Designing a minibinder against a phage-associated protein

The target is a phage-associated protein from Pseudomonadota, possibly a single domain of it.

Target sequence: MYNTRHVLNTLLQRAFKEGRTDVSPMKAQKLLFYTHGWHLATTGHPAIEHNFDVWQFGPVVPDLYHDLKHFGSGPVSSYVKNPFEDKPFVVNPMKKALYESLDIAWEKYIGIPAVNLSAMTHEVGSPWDVARRQGLSTIPNALIRDYFVRSASR

Its binding site spans helices and loops, and faces a minibinder of 79 residues.

Starting binder sequence: RRRRRRRLLRRLLRLLELVFERLFARYGDDDDDDSEESRDEARAFEIWVRAFRAGPDEDGADDDDLDFLERVIARVLRQ

Folding the sequences together gives this model.
């Protein structure tokens, strides 16, 4: 697994290179969730070190929510960093499994509006739905892995 | 009449997309907001999800749903 902010920045770097203006804080959270899910399915290991929390609009990493809050509902237009880092970082491009998981998530989800991605995380039996019904505040990675493994075999 | 209601629903669903992005941007704490407003917003999102999945040619919301969605939209956009 990798530093959560570095994975988000890797996602943002691609958005910036493509000239996208449609990656809001909400969309960034969902794209990160799907990158994490496909990484779990393909490697058995989490992509990010934080857990996703069970929020009304789907899975959210709270620390990243606060990092991105100042963008409002507009595009995320700058990288994030830990206060103790000198500058923002991306994940090393030699980390092939992470970049492949990002490629999968980008191809499948980048064209889907944030609110629709959020609705997709509410599907009956989804990791968010199961965690919510169990009264959990965070979504266990095991639920995410099992869901995405099932999605990969379709 | 059904066509007219479907057009209204599509317009309301687009407005709700703006509303939900705005609501997401305002959340700072996800576990201490158990107000009637918060429950209404969650219900509106559920109606939105159902209507969007139903597709453009199906009735995804009844008249009571439409009245409710209009009230939620008006309340959120007023704030």
């Amino acid at each position: 697994m990798y530093n959560t902010r570095h994975v988000l920045n890797t996602l943002l770097q691609r958005a910036f290179k493509e000239g996208r203006t449609d990656v809001s804080p909400m969309k960034a959270q969902k794209l990160l969730f799907y990158t994490h899910g496909w990484h779990l399915a393909t490697t058995g290991h989490p992509a990010i070190e934080h857990n996703f929390d069970v929020w009304q609009f789907g899975p959210v990493v709270p620390d990243l929510y606060h990092d991105l809050k100042h963008f409002g509902s507009g595009p995320v237009s700058s990288y994030v960093k830990n206060p103790f880092e000198d500058k923002p970082f991306v994940v090393n491009p030699m980390k092939k499994a992470l970049y492949e998981s990002l490629d999968i998530a980008w191809e499948k989800y980048i064209g889907i509006p944030a609110v629709n991605l959020s609705a997709m995380t509410h599907e009956v039996g989804s990791p968010w739905d199961v965690a919510r019904r169990q009264g959990l505040s965070t979504i266990p990675n095991a639920l995410i892995r099992d869901y995405f493994v099932r999605s990969a075999s379709r | 009449r059904r066509r007219r209601r479907r057009r209204l629903l599509r317009r309301l669903l687009r407005l709700l997309e703006l509303v939900f992005e705005r609501l997401f941007a305002r959340y700072g704490d996800d576990d201490d907001d158990d107000s009637e407003e918060s429950r209404d917003e969650a219900r509106a999102f559920e109606i939105w999800v159902r209507a969007f999945r139903a597709g453009p040619d199906e009735d995804g919301a009844d008249d009571d749903d439409l009245d409710f969605l209009e009230r939620v939209i008006a309340r959120v956009l007023r704030q």

On the target, a loop carries Trp55, Gln56, Phe57 and Val60, while helices supply Pro25, Met26, Tyr65 and much of the stretch from Ala114 to His122. Residues below are the binder's unless marked as the target's.

All structures and binding outcomes here are computed, not measured. Each design is compared with its parent, the best design so far, and only improvements are carried forward.

Q: Would p.Arg26Met disrupt binding to the target?

A: No, predicted binding looks undisturbed. In helix 1, arginine and methionine alike only graze target Tyr65 and Lys69, suggesting that the charge contributes little.

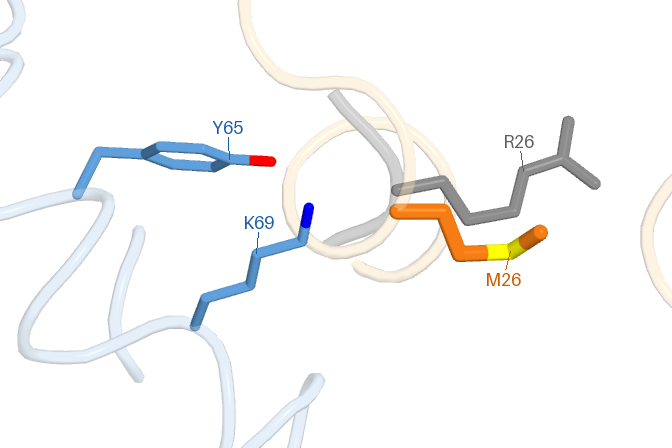
The change p.Arg26Met appears beside target Tyr65 and Lys69, with the old side chain gray, the new one orange and target residues blue. In every panel, a dashed line is a polar contact in that particular model; only those that persist from model to model count as bonds in the text.

Q: Does the p.Phe24Val variant show enhanced affinity over the parent?

A: No, predicted affinity is diminished. From helix 1, Phe24 nestles among target Pro25, Met26, Phe57, Val60 and Tyr65. Valine reaches only target Phe57, probably leaving this hydrophobic pocket underfilled.

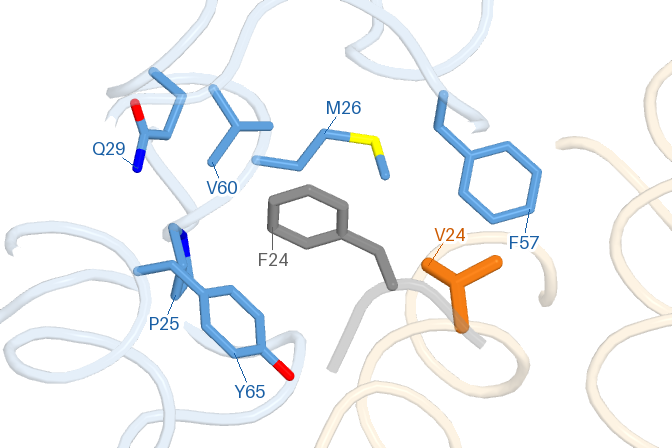
Here p.Phe24Val is shown among target Pro25, Met26, Phe57, Val60 and Tyr65.

Q: If we introduce p.Phe24Arg and p.Arg53Lys, should we expect the binder to improve?

A: No, expect a steep decline. In the parent, Phe24 occupies the pocket and Arg53, in helix 2, hydrogen-bonds to the backbone of target Ala119. The variant cannot be placed reliably, so its contacts are unknown. Burying a charge at position 24 is a plausible but unproven cause.

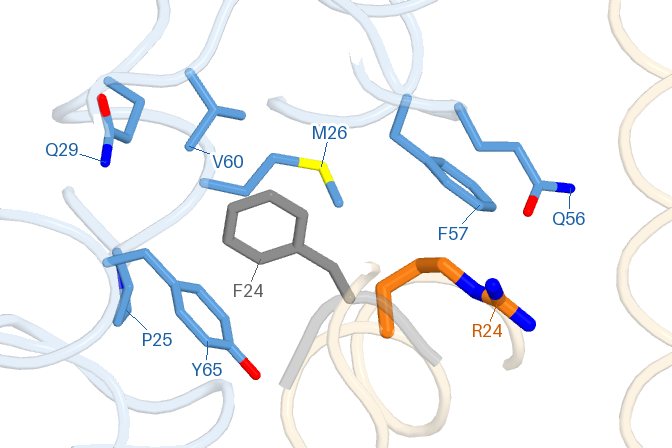
Target Met26, Phe57 and Tyr65 are drawn around p.Phe24Arg.

Q: What do p.Phe24Trp and p.Ala25Thr do to the binder's affinity?

A: They lower predicted affinity. Tryptophan keeps the pocket contacts and adds target Gln29. Next door, threonine gains target Ser73 but loses alanine's backbone hydrogen bond to target Lys69. Either larger side chain may crowd the site.

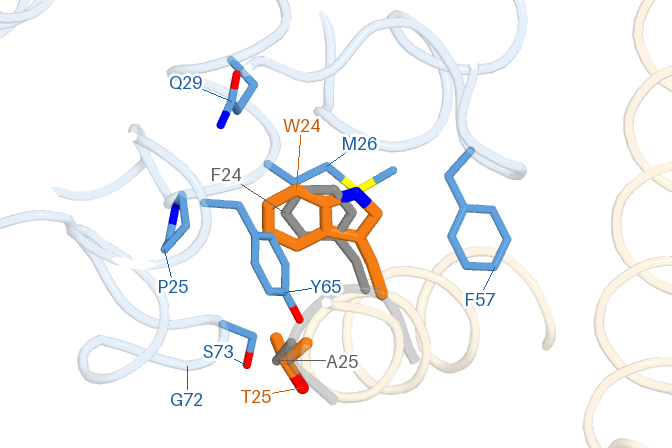
Both p.Phe24Trp and p.Ala25Thr appear with target Gln29, Tyr65 and Ser73.

Q: Which direction does binding move with p.Asp30Leu?

A: Upward, in the prediction. In the binder's loop, Asp30 rests on target Trp55, whereas leucine lies against target Gln56 and Phe57. Phe24 and Asp29 now meet target Trp55, and Asp31 gains a salt bridge to target Arg132. A nonpolar side chain probably suits this aromatic surface better. This design becomes the parent.

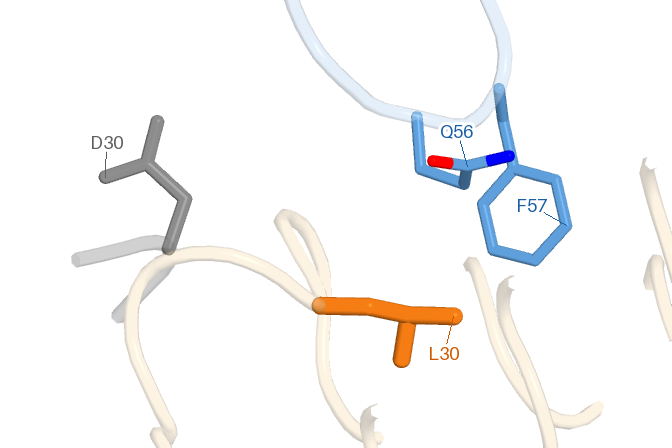
With the old binder laid onto the new pose, p.Asp30Leu appears beside target Gln56 and Phe57.

Q: Would p.Arg22Glu disrupt binding?

A: No, modelled binding is about the same. Arginine in helix 1 skims target Ser73, and glutamate hydrogen-bonds to it, perhaps gaining little over bonding to water.

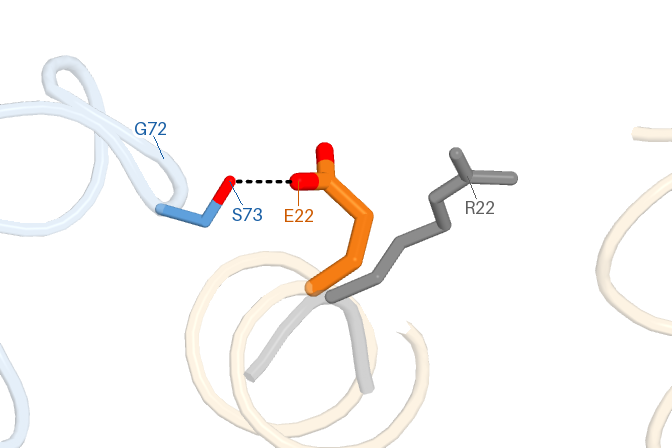
Target Gly72 and Ser73 are shown with p.Arg22Glu.

Q: Does the variant with p.Asp31Tyr and p.Glu46Ser show enhanced affinity over the parent?

A: No, computed affinity is diminished. Tyrosine touches target Trp55, Gln56 and Arg132 and hydrogen-bonds to that glutamine, but gives up the salt bridge. Position 46, in helix 2, scarcely reaches target Gln56 either way. The lost charge pair may be responsible, though serine could also weaken the helix.

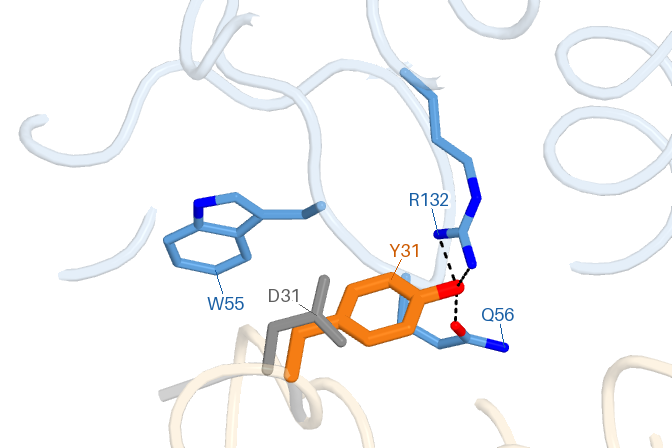
Here p.Asp31Tyr appears with target Trp55, Gln56 and Arg132.

Q: If we introduce p.Phe20Met and p.Asp29Glu, should we expect improvement?

A: No, expect a large decline. Methionine in helix 1 retains phenylalanine's contacts with target Phe57 and Val115. Glutamate stays on target Trp55 and adds a hydrogen bond to the backbone of target Gln56. However, Leu30 leaves target Phe57 and the Asp31 salt bridge breaks. A disturbed loop or the missing ring could be to blame.

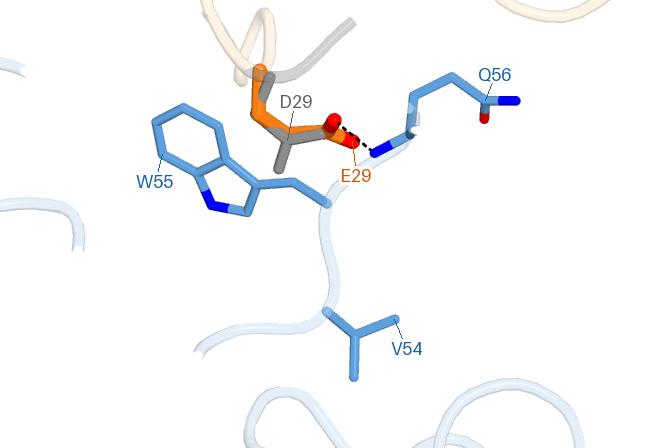
Target Val54, Trp55 and Gln56 are drawn beside p.Asp29Glu.

Q: What do p.Glu21Gly and p.Phe24Trp do to affinity?

A: They lower predicted affinity sharply. Glycine gives up glutamate's hydrogen bond to target Ser24 and most of its contact with target Met26. Tryptophan gains target Gln29 but loses target Trp55. Glycine may loosen helix 1, and the larger ring may fit poorly.

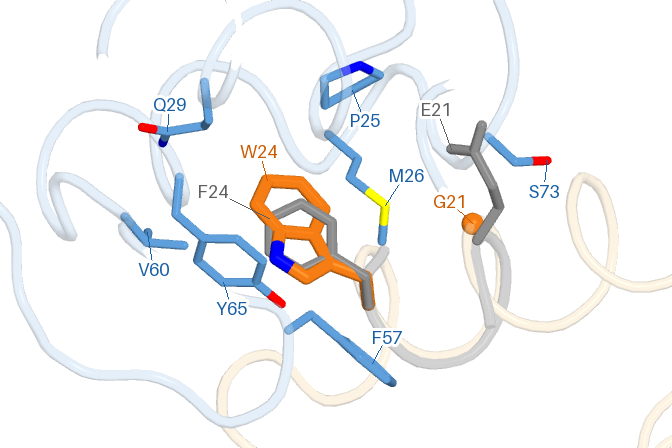
Both p.Glu21Gly and p.Phe24Trp appear with target Met26, Gln29 and Phe57.

Q: Which direction does binding move with p.Phe24Trp and p.Ala25Val?

A: Steeply downward, as modelled. Tryptophan again trades target Trp55 for target Gln29, valine adds contact with target Lys69, and Leu23 leaves target Phe57. Every design containing Trp24 declines, which suggests excess bulk, although that change is never tested alone.

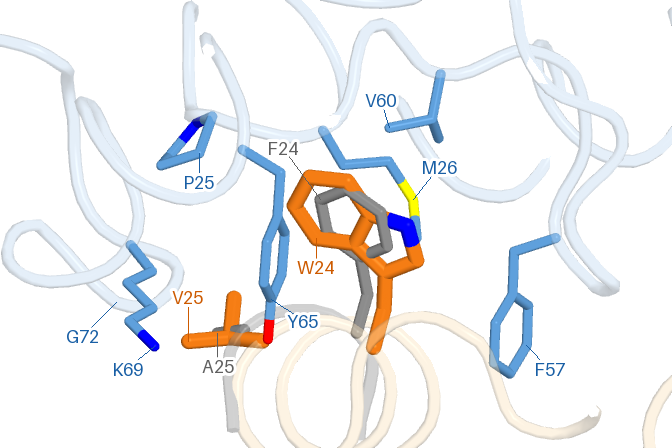
Target Phe57, Tyr65 and Lys69 are shown with p.Phe24Trp and p.Ala25Val.

Q: Would p.Arg26Tyr disrupt binding?

A: No, computed binding looks undisturbed. Like arginine, tyrosine only brushes target Tyr65 and Lys69, so this side chain seems peripheral.

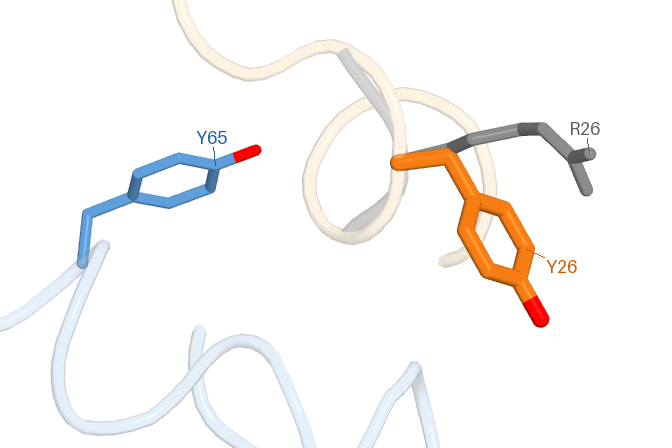
Here p.Arg26Tyr is drawn beside target Tyr65.

Q: Does the variant with p.Phe24Tyr and p.Trp48Tyr show enhanced affinity over the parent?

A: Yes, predicted affinity is greatly enhanced. Tyr24 keeps all of phenylalanine's pocket contacts, and the backbones of residues 24 and 26 gain hydrogen bonds to target Tyr65 and Lys69, respectively. In helix 2, Tyr48 stays against target Val115 and Ala119 and hydrogen-bonds to target Asn116, which tryptophan simply leans on. Tyrosine's blend of ring and hydroxyl may suit either site, but the credit cannot be divided. Both changes pass into the new parent.

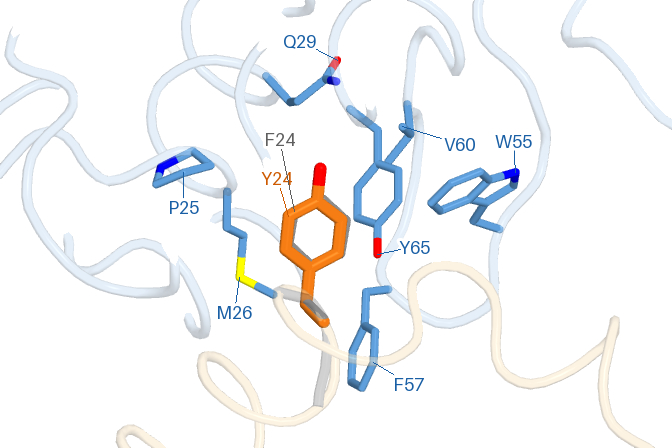
Target Pro25, Met26, Trp55, Phe57 and Tyr65 are drawn around p.Phe24Tyr.

Q: If we introduce p.Asp29Asn, should we expect improvement?

A: No, expect no meaningful difference. Both residues rest on target Trp55 and hydrogen-bond to the backbone of target Gln56, so the charge appears dispensable.

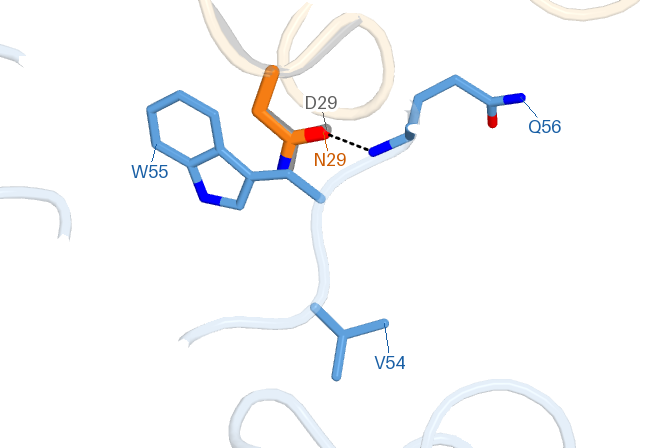
Here p.Asp29Asn appears with target Val54, Trp55 and Gln56.

Q: What do p.Gly28Leu and p.Phe52His do to affinity?

A: They lower computed affinity. In the loop, leucine adds packing against target Trp55 and Tyr65, while Tyr24 loses target Trp55 and Val60. In helix 2, Phe52 covers target Asn116, Ala119 and Met120, whereas histidine hardly reaches the asparagine. Either loss could explain the decline.

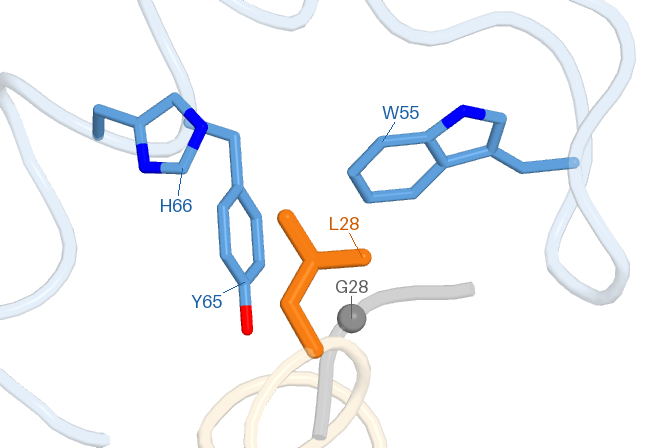
Target Trp55, Tyr65 and His66 are shown with p.Gly28Leu.

Q: Which direction does binding move with p.Phe45Val?

A: Far downward, in the prediction. From helix 2, Phe45 spans target Phe57, Ser118 and His122. Valine meets only target Gln56 and Phe57, and Leu30 loses its hold on both. The ring apparently bridges the target's loop and helix in a way valine cannot.

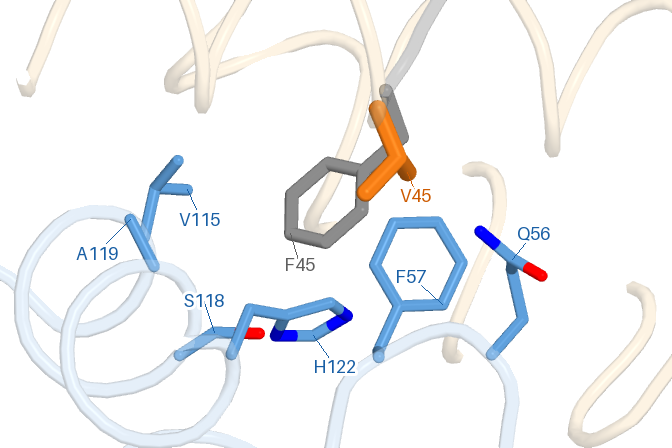
Here p.Phe45Val appears among target Gln56, Phe57, Ser118 and His122.

Q: Would p.Glu21Met disrupt binding?

A: No, predicted binding holds steady. Glutamate hydrogen-bonds to target Ser24 and touches target Met26 and Ala114. Methionine instead lies against target Ser73 and forms a backbone hydrogen bond with it, which may compensate.

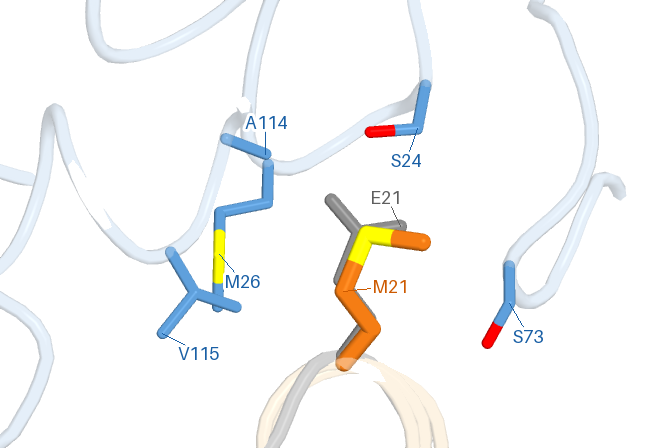
Target Ser24, Met26, Ser73 and Ala114 are drawn with p.Glu21Met.

Q: Does the variant with p.Glu21Asp and p.Ala25Val show enhanced affinity over the parent?

A: No, modelled affinity is diminished. Aspartate keeps the bond to target Ser24 but exchanges target Met26 and Ala114 for target Ser73. Valine adds target Pro25 and Lys69, while Tyr24 loses target Val60 and its backbone bond to target Tyr65. Branching at position 25 may displace the neighbouring ring, though neither change is isolated.

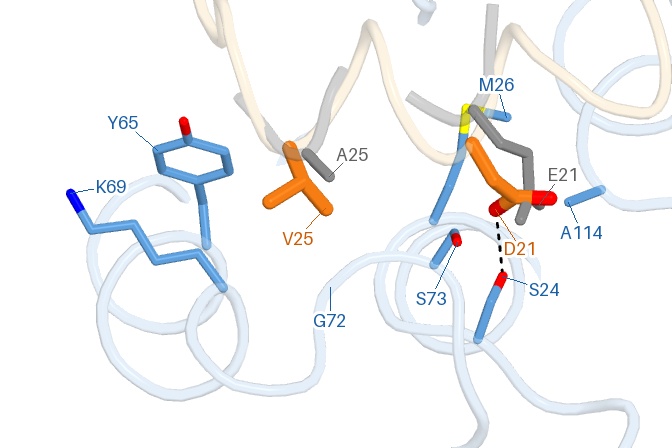
Both p.Glu21Asp and p.Ala25Val appear with target Ser24, Lys69 and Gly72.

Q: If we introduce p.Tyr24Asn and p.Arg53Lys, should we expect improvement?

A: No, expect a severe decline. Of the pocket contacts, asparagine retains only target Met26 and Phe57. Arg53 hydrogen-bonds to the backbone of target His122 and touches target Glu123, whereas lysine just grazes target Val124. An underfilled pocket would echo Val24, but lysine may contribute.

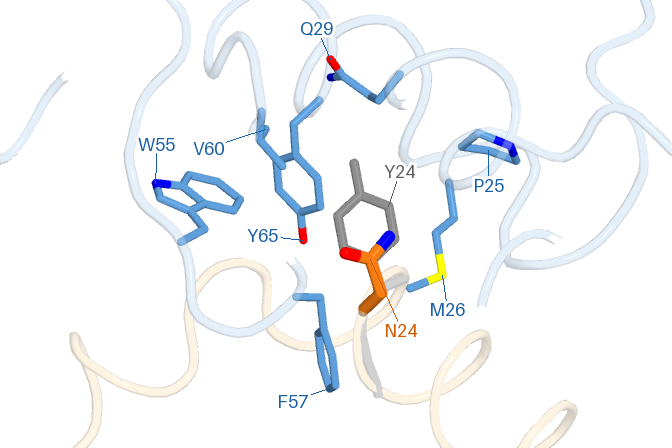
Target Met26, Trp55, Phe57 and Tyr65 are drawn around p.Tyr24Asn.

The best design overall carries p.Phe24Tyr, p.Asp30Leu and p.Trp48Tyr. It is predicted to bind far better than the start, with a confidently modelled interface.

Final binder sequence: RRRRRRRLLRRLLRLLELVFERLYARYGDLDDDDSEESRDEARAFEIYVRAFRAGPDEDGADDDDLDFLERVIARVLRQ

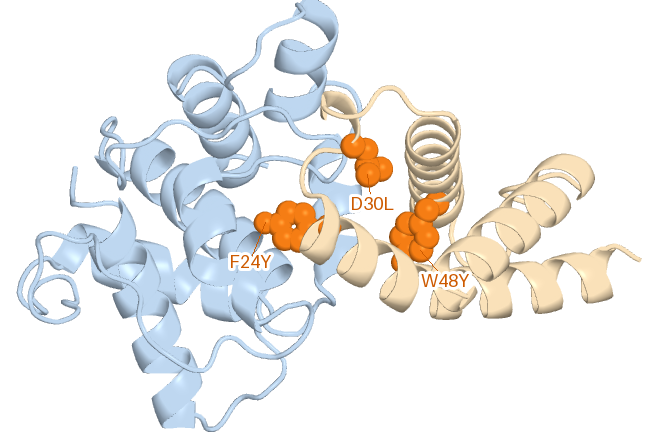
The final complex shows the target in pale blue and the binder in pale orange, with side chains that differ from the start as orange spheres.

The predictions favor a binder with aromatic rings at positions 24 and 45: tyrosine or phenylalanine at 24 in the pocket around target Met26, Phe57 and Tyr65, and phenylalanine at 45 reaching target Ser118 and His122. They also favor nonpolar leucine at 30 and, as a pair, Tyr24 with Tyr48, which hydrogen-bonds to target Asn116.

Paired changes suggest, less firmly, keeping rings at 20 and 52, small residues at 25 and 28, arginine at 53, and aspartate at 31 opposite target Arg132. Positions 21, 22, 26 and 29 tolerate the single changes tried.

The predictions disfavor valine at 24 or 45. In combination with other changes, they also disfavor arginine, asparagine or tryptophan at 24, threonine or valine at 25, and glycine or aspartate at 21. Added contacts alone are a poor guide, as the target appears to prefer side chains that leave the central rings well seated.